A binder for this site on ribonuclease H had to reconcile different kinds of surface: loops rich in glycine and alanine with exposed backbone, polar and charged side chains that are costly to bury unpaired, and aromatic rings presented by helices.

Target sequence: MQNDLFAAPAPAALSYVAYCDGACKANGKVGAAANGGWGFSLRDQTGTVVAEGHGGALGTTNNKMELSAAIETLRRVPEGARIEVFTDSKYVIQGLTEWMPGWKRKGWRTAGGDAVKNVDLWQQLDALFAKRKVKMTWVKGHNGDPGNERADALANLGAANALASA

The starting design, a 71-residue minibinder that met the target with two helices: QRRRNRTPAEERVAQEVIREIQGEMDQAASMMQEIRNAGEASGKSAAEREPALEVLKDNWDELRAQERELE

Modelled complex:
Amino acid sequence: MQNDLFAAPAPAALSYVAYCDGACKANGKVGAAANGGWGFSLRDQTGTVVAEGHGGALGTTNNKMELSAAIETLRRVPEGARIEVFTDSKYVIQGLTEWMPGWKRKGWRTAGGDAVKNVDLWQQLDALFAKRKVKMTWVKGHNGDPGNERADALANLGAANALASA
Amino acid sequence: QRRRNRTPAEERVAQEVIREIQGEMDQAASMMQEIRNAGEASGKSAAEREPALEVLKDNWDELRAQERELE
């Protein structure tokens, strides 16, 4: 009986690196305001790209696209795997590492009683984050990092595709 | 800074996004105030609070920049 071979070593041993990025264009696009996109590029331990993705939305914000990028990145990572995610979004990093415990303790509401902004995206990200061994690492955007540049290009493609489909 | 002409539907979307951004800015400001209040109550130094406040200030500034591009 071999059922234990896949339960114990493979998912926990897997290690990934990803770059993700969100972008939002407010000006220069006829026919839409505030279209945005998200993108990611995921590599395995050998440095081989094993997944990339992009998507977009009309009428969105930078923070929403950054959250979406992180969510879609982690959706590609097997549960239990180790991953380092590079992002230029301190908002995503601080939310996951600093703000989340307080939000969960208070039922996802601010001190004033309103729901935490972007709560639906934060809850999706939290669920994915909790089932993986994630390290979030900040990278300065638009600073020559090839992984960040690739994720940014994918985010821009997603934004453009969303606008073209509208 | 010149505005582009927008249809009424595009203007409605722009105004909806502006309201979303303003809500996020208000939340960032409220969180900064909570950090200041908790630091005073807990005895945390300004240096211990500064990294968290800086992230929120940077996010507020990014949100403001997006808002101004839509206005």
């Amino acid at each position: 009986m071999q059922n234990d071979l896949f339960a114990a070593p493979a998912p926990a041993a897997l290690s990934y690196v990803a770059y993700c990025d969100g972008a939002c264009k407010a000006n220069g696009k006829v026919g839409a305001a505030a279209n945005g996109g998200w993108g990611f590029s995921l590599r395995d331990q050998t440095g081989t790209v094993v997944a990339e993705g992009h998507g977009g939305a009309l009428g969105t914000t930078n923070n929403k696209m950054e959250l979406s990028a992180a969510i879609e990145t982690l959706r590609r990572v097997p549960e239990g795997a180790r991953i380092e995610v590079f992002t230029d979004s301190k908002y995503v990093i601080q939310g996951l590492t600093e703000w989340m415990p307080g939000w969960k303790r208070k039922g996802w509401r601010t001190a004033g009683g309103d729901a935490v902004k972007n709560v639906d995206l934060w809850q999706q990200l939290d669920a994915l984050f909790a089932k993986r061994k994630v390290k979030m690492t900040w990278v300065k955007g638009h600073n020559g990092d090839p992984g960040n540049e690739r994720a940014d290009a994918l985010a821009n493609l997603g934004a453009a595709n969303a606008l073209a489909s509208a | 800074q010149r505005r582009r002409n927008r249809t009424p539907a595009e203007e409605r979307v722009a105004q909806e996004v502006i309201r979303e951004i303003q809500g996020e800015m208000d939340q960032a400001a409220s969180m900064m105030q909570e950090i200041r209040n908790a630091g005073e109550a807990s005895g945390k130094s300004a240096a211990e609070r500064e990294p968290a406040l800086e992230v929120l200030k940077d996010n507020w500034d990014e949100l403001r920049a997006q808002e101004r591009e839509l206005e």

All structures and outcomes described here were computed rather than measured, so every statement about binding is a prediction.

## Round 1: positions 14 and 24

Substituting Ala14 to Gln and Glu24 to Asn in the starting design caused a large predicted loss. Ala14 had only grazed target Ala33, whereas Glu24 had hydrogen-bonded to target Asn63 and Asn118 and rested against Lys117. The shorter, neutral Asn may have lost those links, but the variant could not be placed reliably.

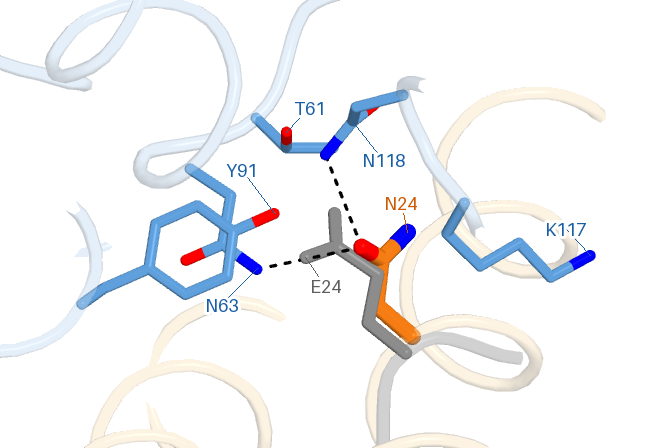
Glu24 to Asn near target Asn63, Lys117 and Asn118, with the old side chain gray, the new one orange and target residues blue. These views use one predicted model apiece and draw its polar contacts as dashes; the description keeps to bonds found in a majority of the models.

## Round 2: positions 10 and 52

With Glu10 to Ser and Ala52 to Asn, predicted affinity increased, and this variant became the current lead. Ser10 still touched target Gly31 but lacked glutamate's hydrogen bonds to the Gly31 and Ala32 backbone. Position 52, previously unengaged, now hydrogen-bonded to target Gln94 and Trp99. Binder Val55 also reached that tryptophan, and binder Lys44 formed a salt bridge with target Glu98. These additions plausibly outweighed the lost bonds, although neither substitution was tested alone.

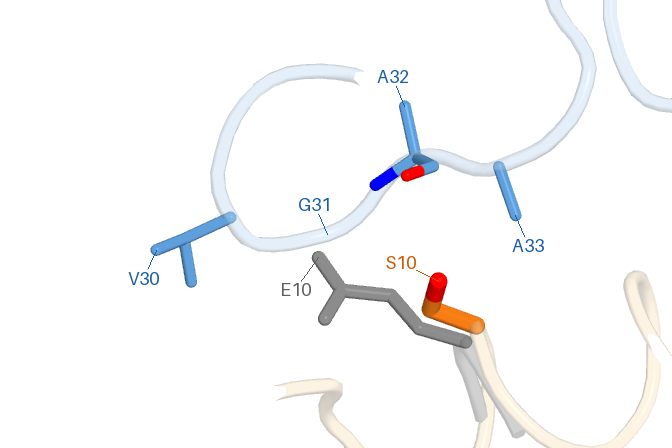
Glu10 to Ser near target Gly31 and Ala32.

## Round 3: positions 4, 24 and 59

Arg4 to Thr, Glu24 to Tyr and Asn59 to Trp were predicted to destabilize the complex strongly. Thr4 lost a hydrogen bond to the target's Gly28 backbone. Both aromatics added packing, and Trp59 kept the bond to target Asn63, while Tyr24 traded that partner for Thr61. However, binder Asn52 and Val55 left target Trp99 and the Lys44 salt bridge broke, suggesting that the bulk disturbed the fit.

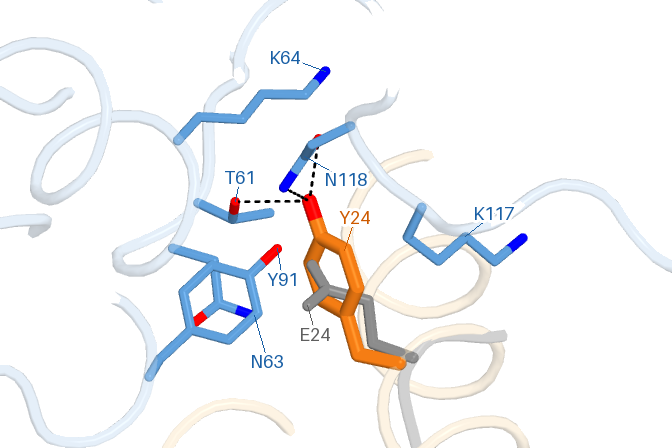
Glu24 to Tyr near target Thr61, Asn63, Lys117 and Asn118.

## Round 4: positions 4, 14 and 70

Arg4 to Lys, Ala14 to Ser and Leu70 to Ile decreased predicted affinity. Lys4 kept the charge but lost the bond to target Gly28, and Ser14 remained peripheral. Leu70 had contacted target Ala26 and Ala34, whereas the differently branched Ile reached only Ala34.

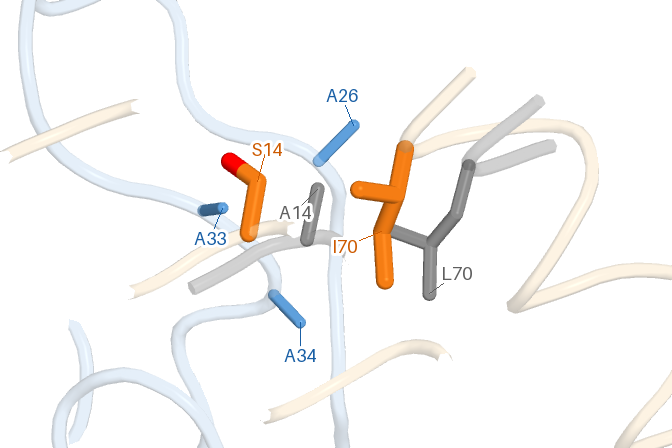
Leu70 to Ile and Ala14 to Ser near target Ala26, Ala33 and Ala34.

## Round 5: positions 27, 34 and 66

Combining Gln27 to Thr, Glu34 to Ile and Gln66 to His was predicted to be highly deleterious. Glu34 had been marginal, but Gln27 and Gln66 had hydrogen-bonded to the target backbone at Lys117 and Asn62, respectively. Removing those long amides may have been costly, though no dependable complex emerged to show it.

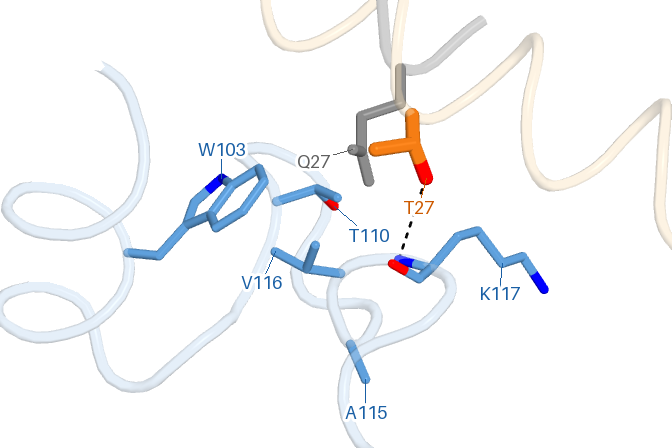
Gln27 to Thr near target Thr110, Val116 and Lys117.

## Round 6: positions 4 and 24

After Arg4 to Asn and Glu24 to Arg, predicted affinity decreased sharply. Both original residues had hydrogen-bonded to the target, and the variant's placement was uncertain. A positive charge beside target Lys117 was probably unfavorable.

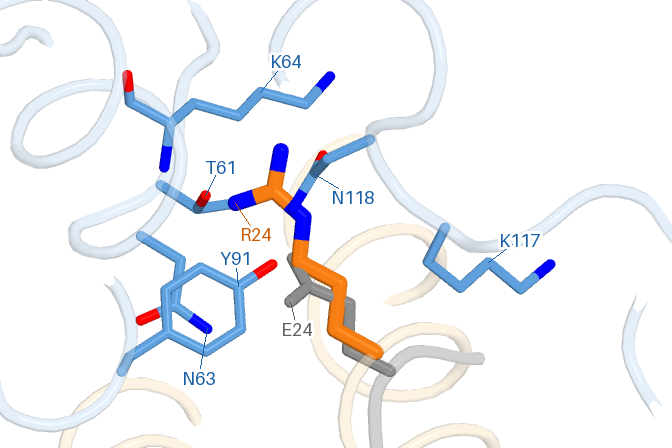
Glu24 to Arg, overlaid on the earlier pose, near target Asn63, Lys117 and Asn118.

## Round 7: positions 63, 66 and 69

Leu63 to Phe, Gln66 to Asn and Glu69 to Gln gave a large predicted loss. Asn66, one methylene shorter than Gln, lost target Thr61 and Asn62, suggesting that reach mattered. Phe63 found no lasting partner, Gln69 stayed against target Ala26, and the binder shifted position.

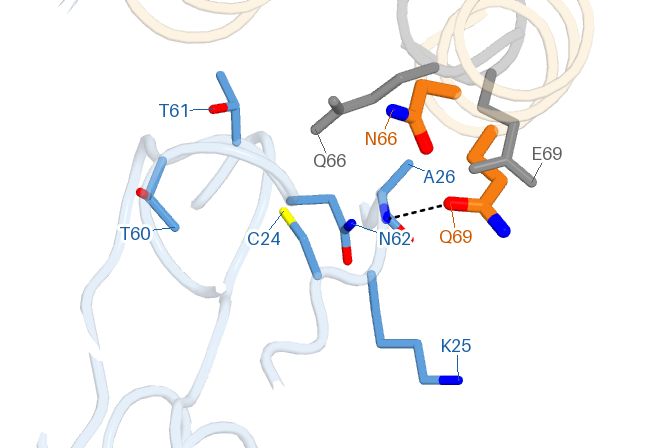
Gln66 to Asn and Glu69 to Gln near target Ala26, Thr61 and Asn62.

## Round 8: positions 31 and 55

Met31 to Tyr with Val55 to Pro was predicted to destabilize the complex severely. Tyr31 retained target Trp99 and Trp103, adding a hydrogen bond to the latter. Pro55, however, lost target Trp99, and binder Asn52 lost both hydrogen bonds. Proline, which lacks a backbone NH, may have distorted the second helix.

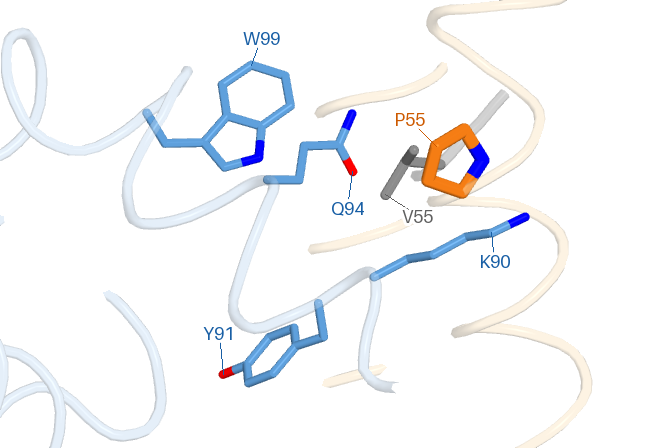
Val55 to Pro near target Lys90, Gln94 and Trp99.

## Round 9: positions 6, 24 and 66

Arg6 to Ile, Glu24 to Phe and Gln66 to Asn greatly decreased predicted affinity. The binding geometry was unresolved. Arg6 had only brushed target Ala33, so the likelier causes were shortening residue 66 and replacing Glu24 with a ring unable to reproduce its hydrogen bonds.

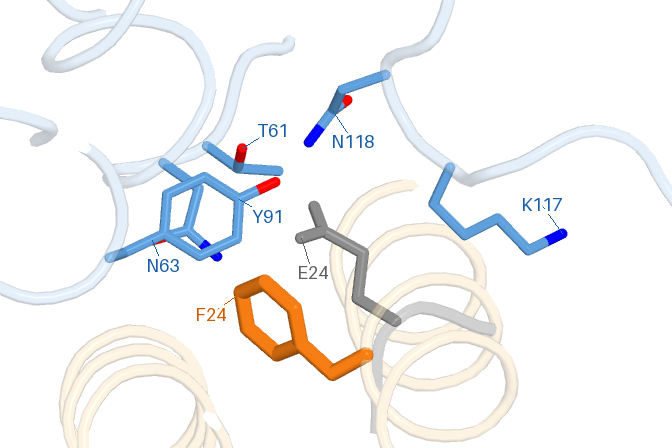
Glu24 to Phe, overlaid on the earlier pose, near target Asn63, Lys117 and Asn118.

## Round 10: positions 7 and 66

Thr7 to Ser and Gln66 to Ser were together predicted to be strongly deleterious. Position 7 lost only a glancing contact with target Gly31. Ser66, apparently too short, gave up target Thr61 and Asn62 and merely grazed Ala26. The binder's Lys44 salt bridge also disappeared.

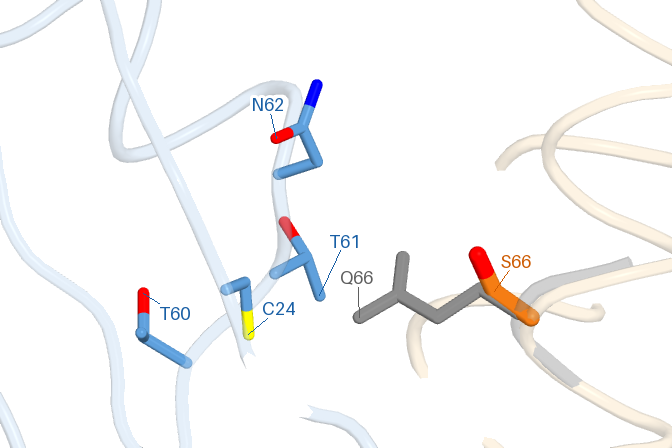
Gln66 to Ser near target Thr61 and Asn62.

## Round 11: positions 51, 66 and 69

Pro51 to Tyr, Gln66 to Met and Glu69 to His produced a predicted gain, and all three entered the current lead. Tyr51 lay against target Gln94, which proline had scarcely reached. Met66 gave up the backbone hydrogen bond but nestled among target Cys24, Ala26, Ala34 and Thr61, a patch seemingly suited to a long, flexible, nonpolar chain. His69 retained target Ala26 and bonded through its backbone to target Asn27. The individual contributions were not separated.

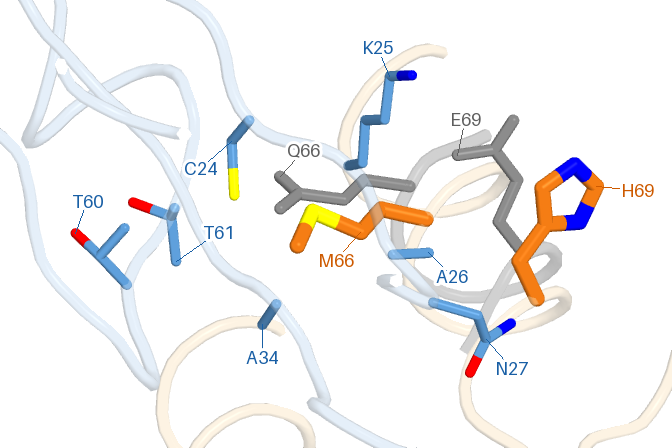
Gln66 to Met and Glu69 to His near target Cys24, Ala26, Asn27, Ala34 and Thr61.

## Round 12: positions 6 and 44

Arg6 to Leu and Lys44 to Ile brought a large predicted loss. In the current lead, Arg6 hydrogen-bonded to target Asn27 and Lys44 paired with target Glu98. Neither nonpolar replacement maintained contact, suggesting that these binder loops contributed through polar interactions.

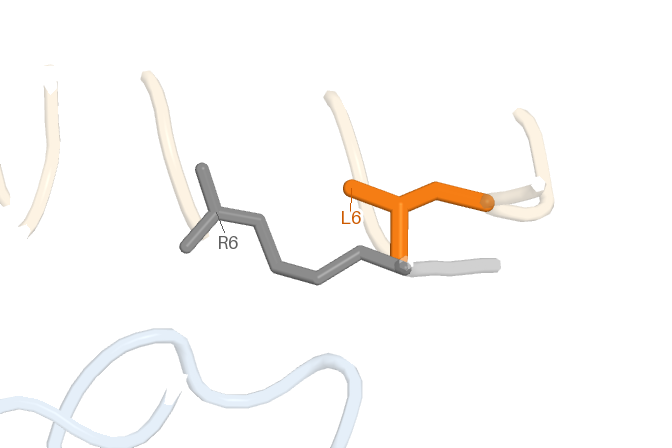
Arg6 to Leu, with the earlier binder overlaid on the new pose and no target residue near enough to draw.

## Round 13: positions 17 and 55

With Val17 to Tyr and Val55 to Ser, predicted affinity decreased steeply. Tyr17 extended valine's contacts with target Ala34 and Gly59 to Ala33 and Thr60, hydrogen-bonding to the latter's backbone. Ser55 kept target Lys90 but lost Gln94 and Trp99, and binder Asn52 also released that tryptophan. Lost packing at 55 and crowding at 17 may both have contributed.

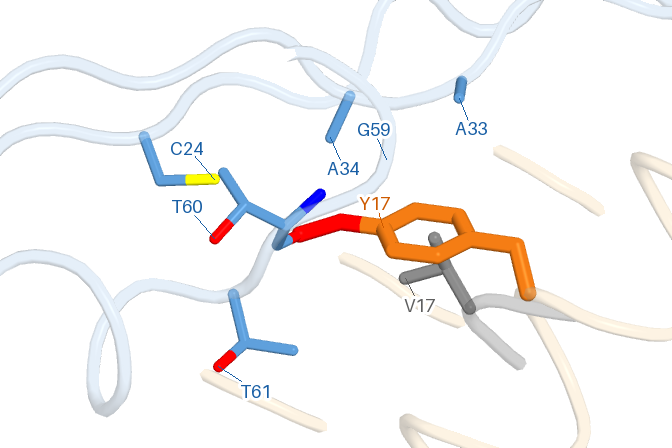
Val17 to Tyr near target Ala33, Ala34, Gly59 and Thr60.

## Round 14: positions 52 and 66

Reverting Asn52 to Ala and Met66 to Gln was predicted to destabilize the complex. Gln66 bonded to the target backbone at Thr60 and Asn62 but lacked methionine's contacts with Ala26 and Ala34. Binder positions 52 and 55 both lost target Trp99. The new hydrogen bonds apparently did not compensate.

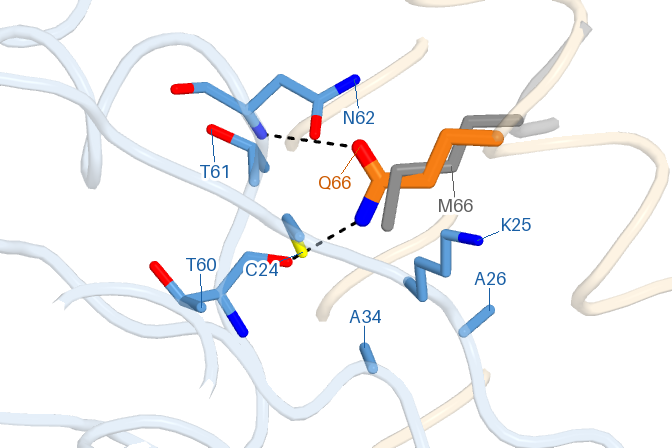
Met66 to Gln near target Cys24, Thr60, Thr61 and Asn62.

## Round 15: positions 17 and 51

Val17 to Phe and Tyr51 to Gln led to a predicted loss. Gln51 only skimmed target Gln94. Phe17 touched more target residues than valine had, but binder Met66 lost target Ala26 and Ala34, suggesting competition for space.

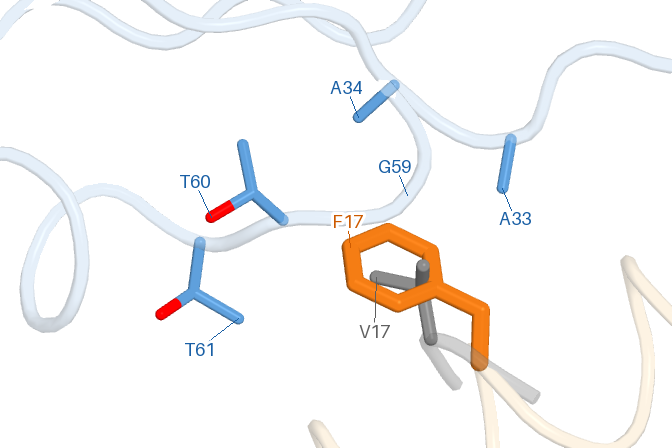
Val17 to Phe near target Ala34, Gly59 and Thr61.

## Round 16: positions 3, 55 and 70

Arg3 to His, Val55 to Gln and Leu70 to Ser were predicted to be severely deleterious. Position 3 remained unengaged, Gln55 lost target Trp99, and Ser70 lost target Ala26. Binder Tyr51 and Met66 also shed contacts. Polar side chains seemed poor replacements for this aliphatic packing.

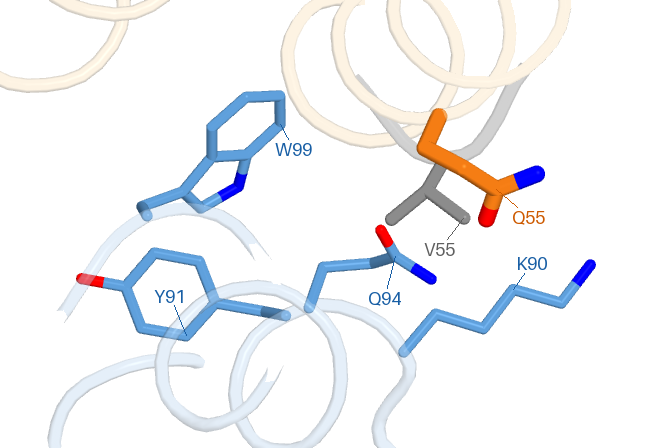
Val55 to Gln near target Lys90, Gln94 and Trp99.

## Round 17: positions 17, 44 and 51

Val17 to His, Lys44 to Val and Tyr51 to Asn sharply decreased predicted affinity. His17 added a bond to the target's Thr60 backbone, but Val44 could not pair with target Glu98, and Asn51 hardly reached target Gln94. As with the other rings at 17, binder Met66 lost target Ala26.

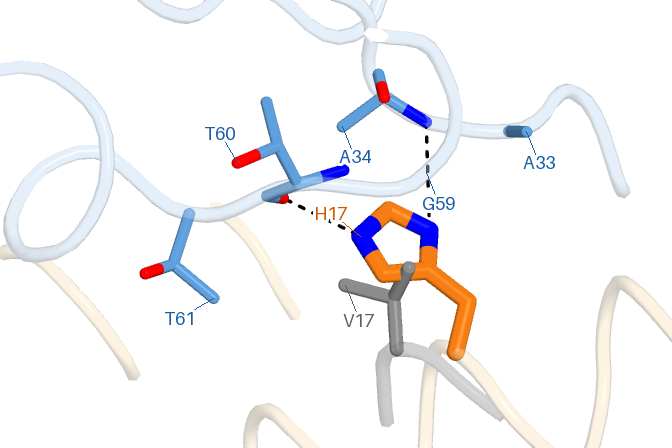
Val17 to His near target Ala34, Gly59 and Thr60.

## The final design

The best design came from round 11 and showed a large predicted gain over the start. It carried Glu10 to Ser, Pro51 to Tyr, Ala52 to Asn, Gln66 to Met and Glu69 to His.

Final sequence: QRRRNRTPASERVAQEVIREIQGEMDQAASMMQEIRNAGEASGKSAAEREYNLEVLKDNWDELRAMERHLE

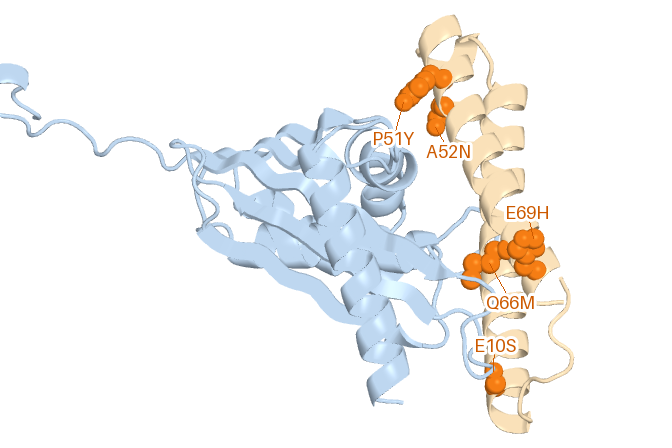
The final complex, with the target pale blue, the binder pale orange and side chains differing from the start as orange spheres.

Because substitutions came in groups, preferences at single positions were inferred. On the first helix, the predictions favored keeping a compact Val17, Glu24 bonded to target Asn63 and Asn118, and Gln27 reaching the target's Lys117 backbone. The final interface also retained binder Glu20, never varied, paired with target Lys64, and binder Met31 against target Trp99 and Trp103.

On the second helix, they favored Tyr51 against target Gln94, and a hydrogen-bonding Asn52 and aliphatic Val55 at target Trp99, alongside the binder's unchanged Leu56 and Asn59. Near target Ala26, they favored long, nonpolar Met66 with His69 and Leu70. In the binder's loops, they favored basic Arg6 and Lys44 for target Asn27 and Glu98.

The predictions argued against replacing Glu24, putting rings at 17, proline or polar residues at 55, or short side chains at 66, and making positions 6 and 44 hydrophobic.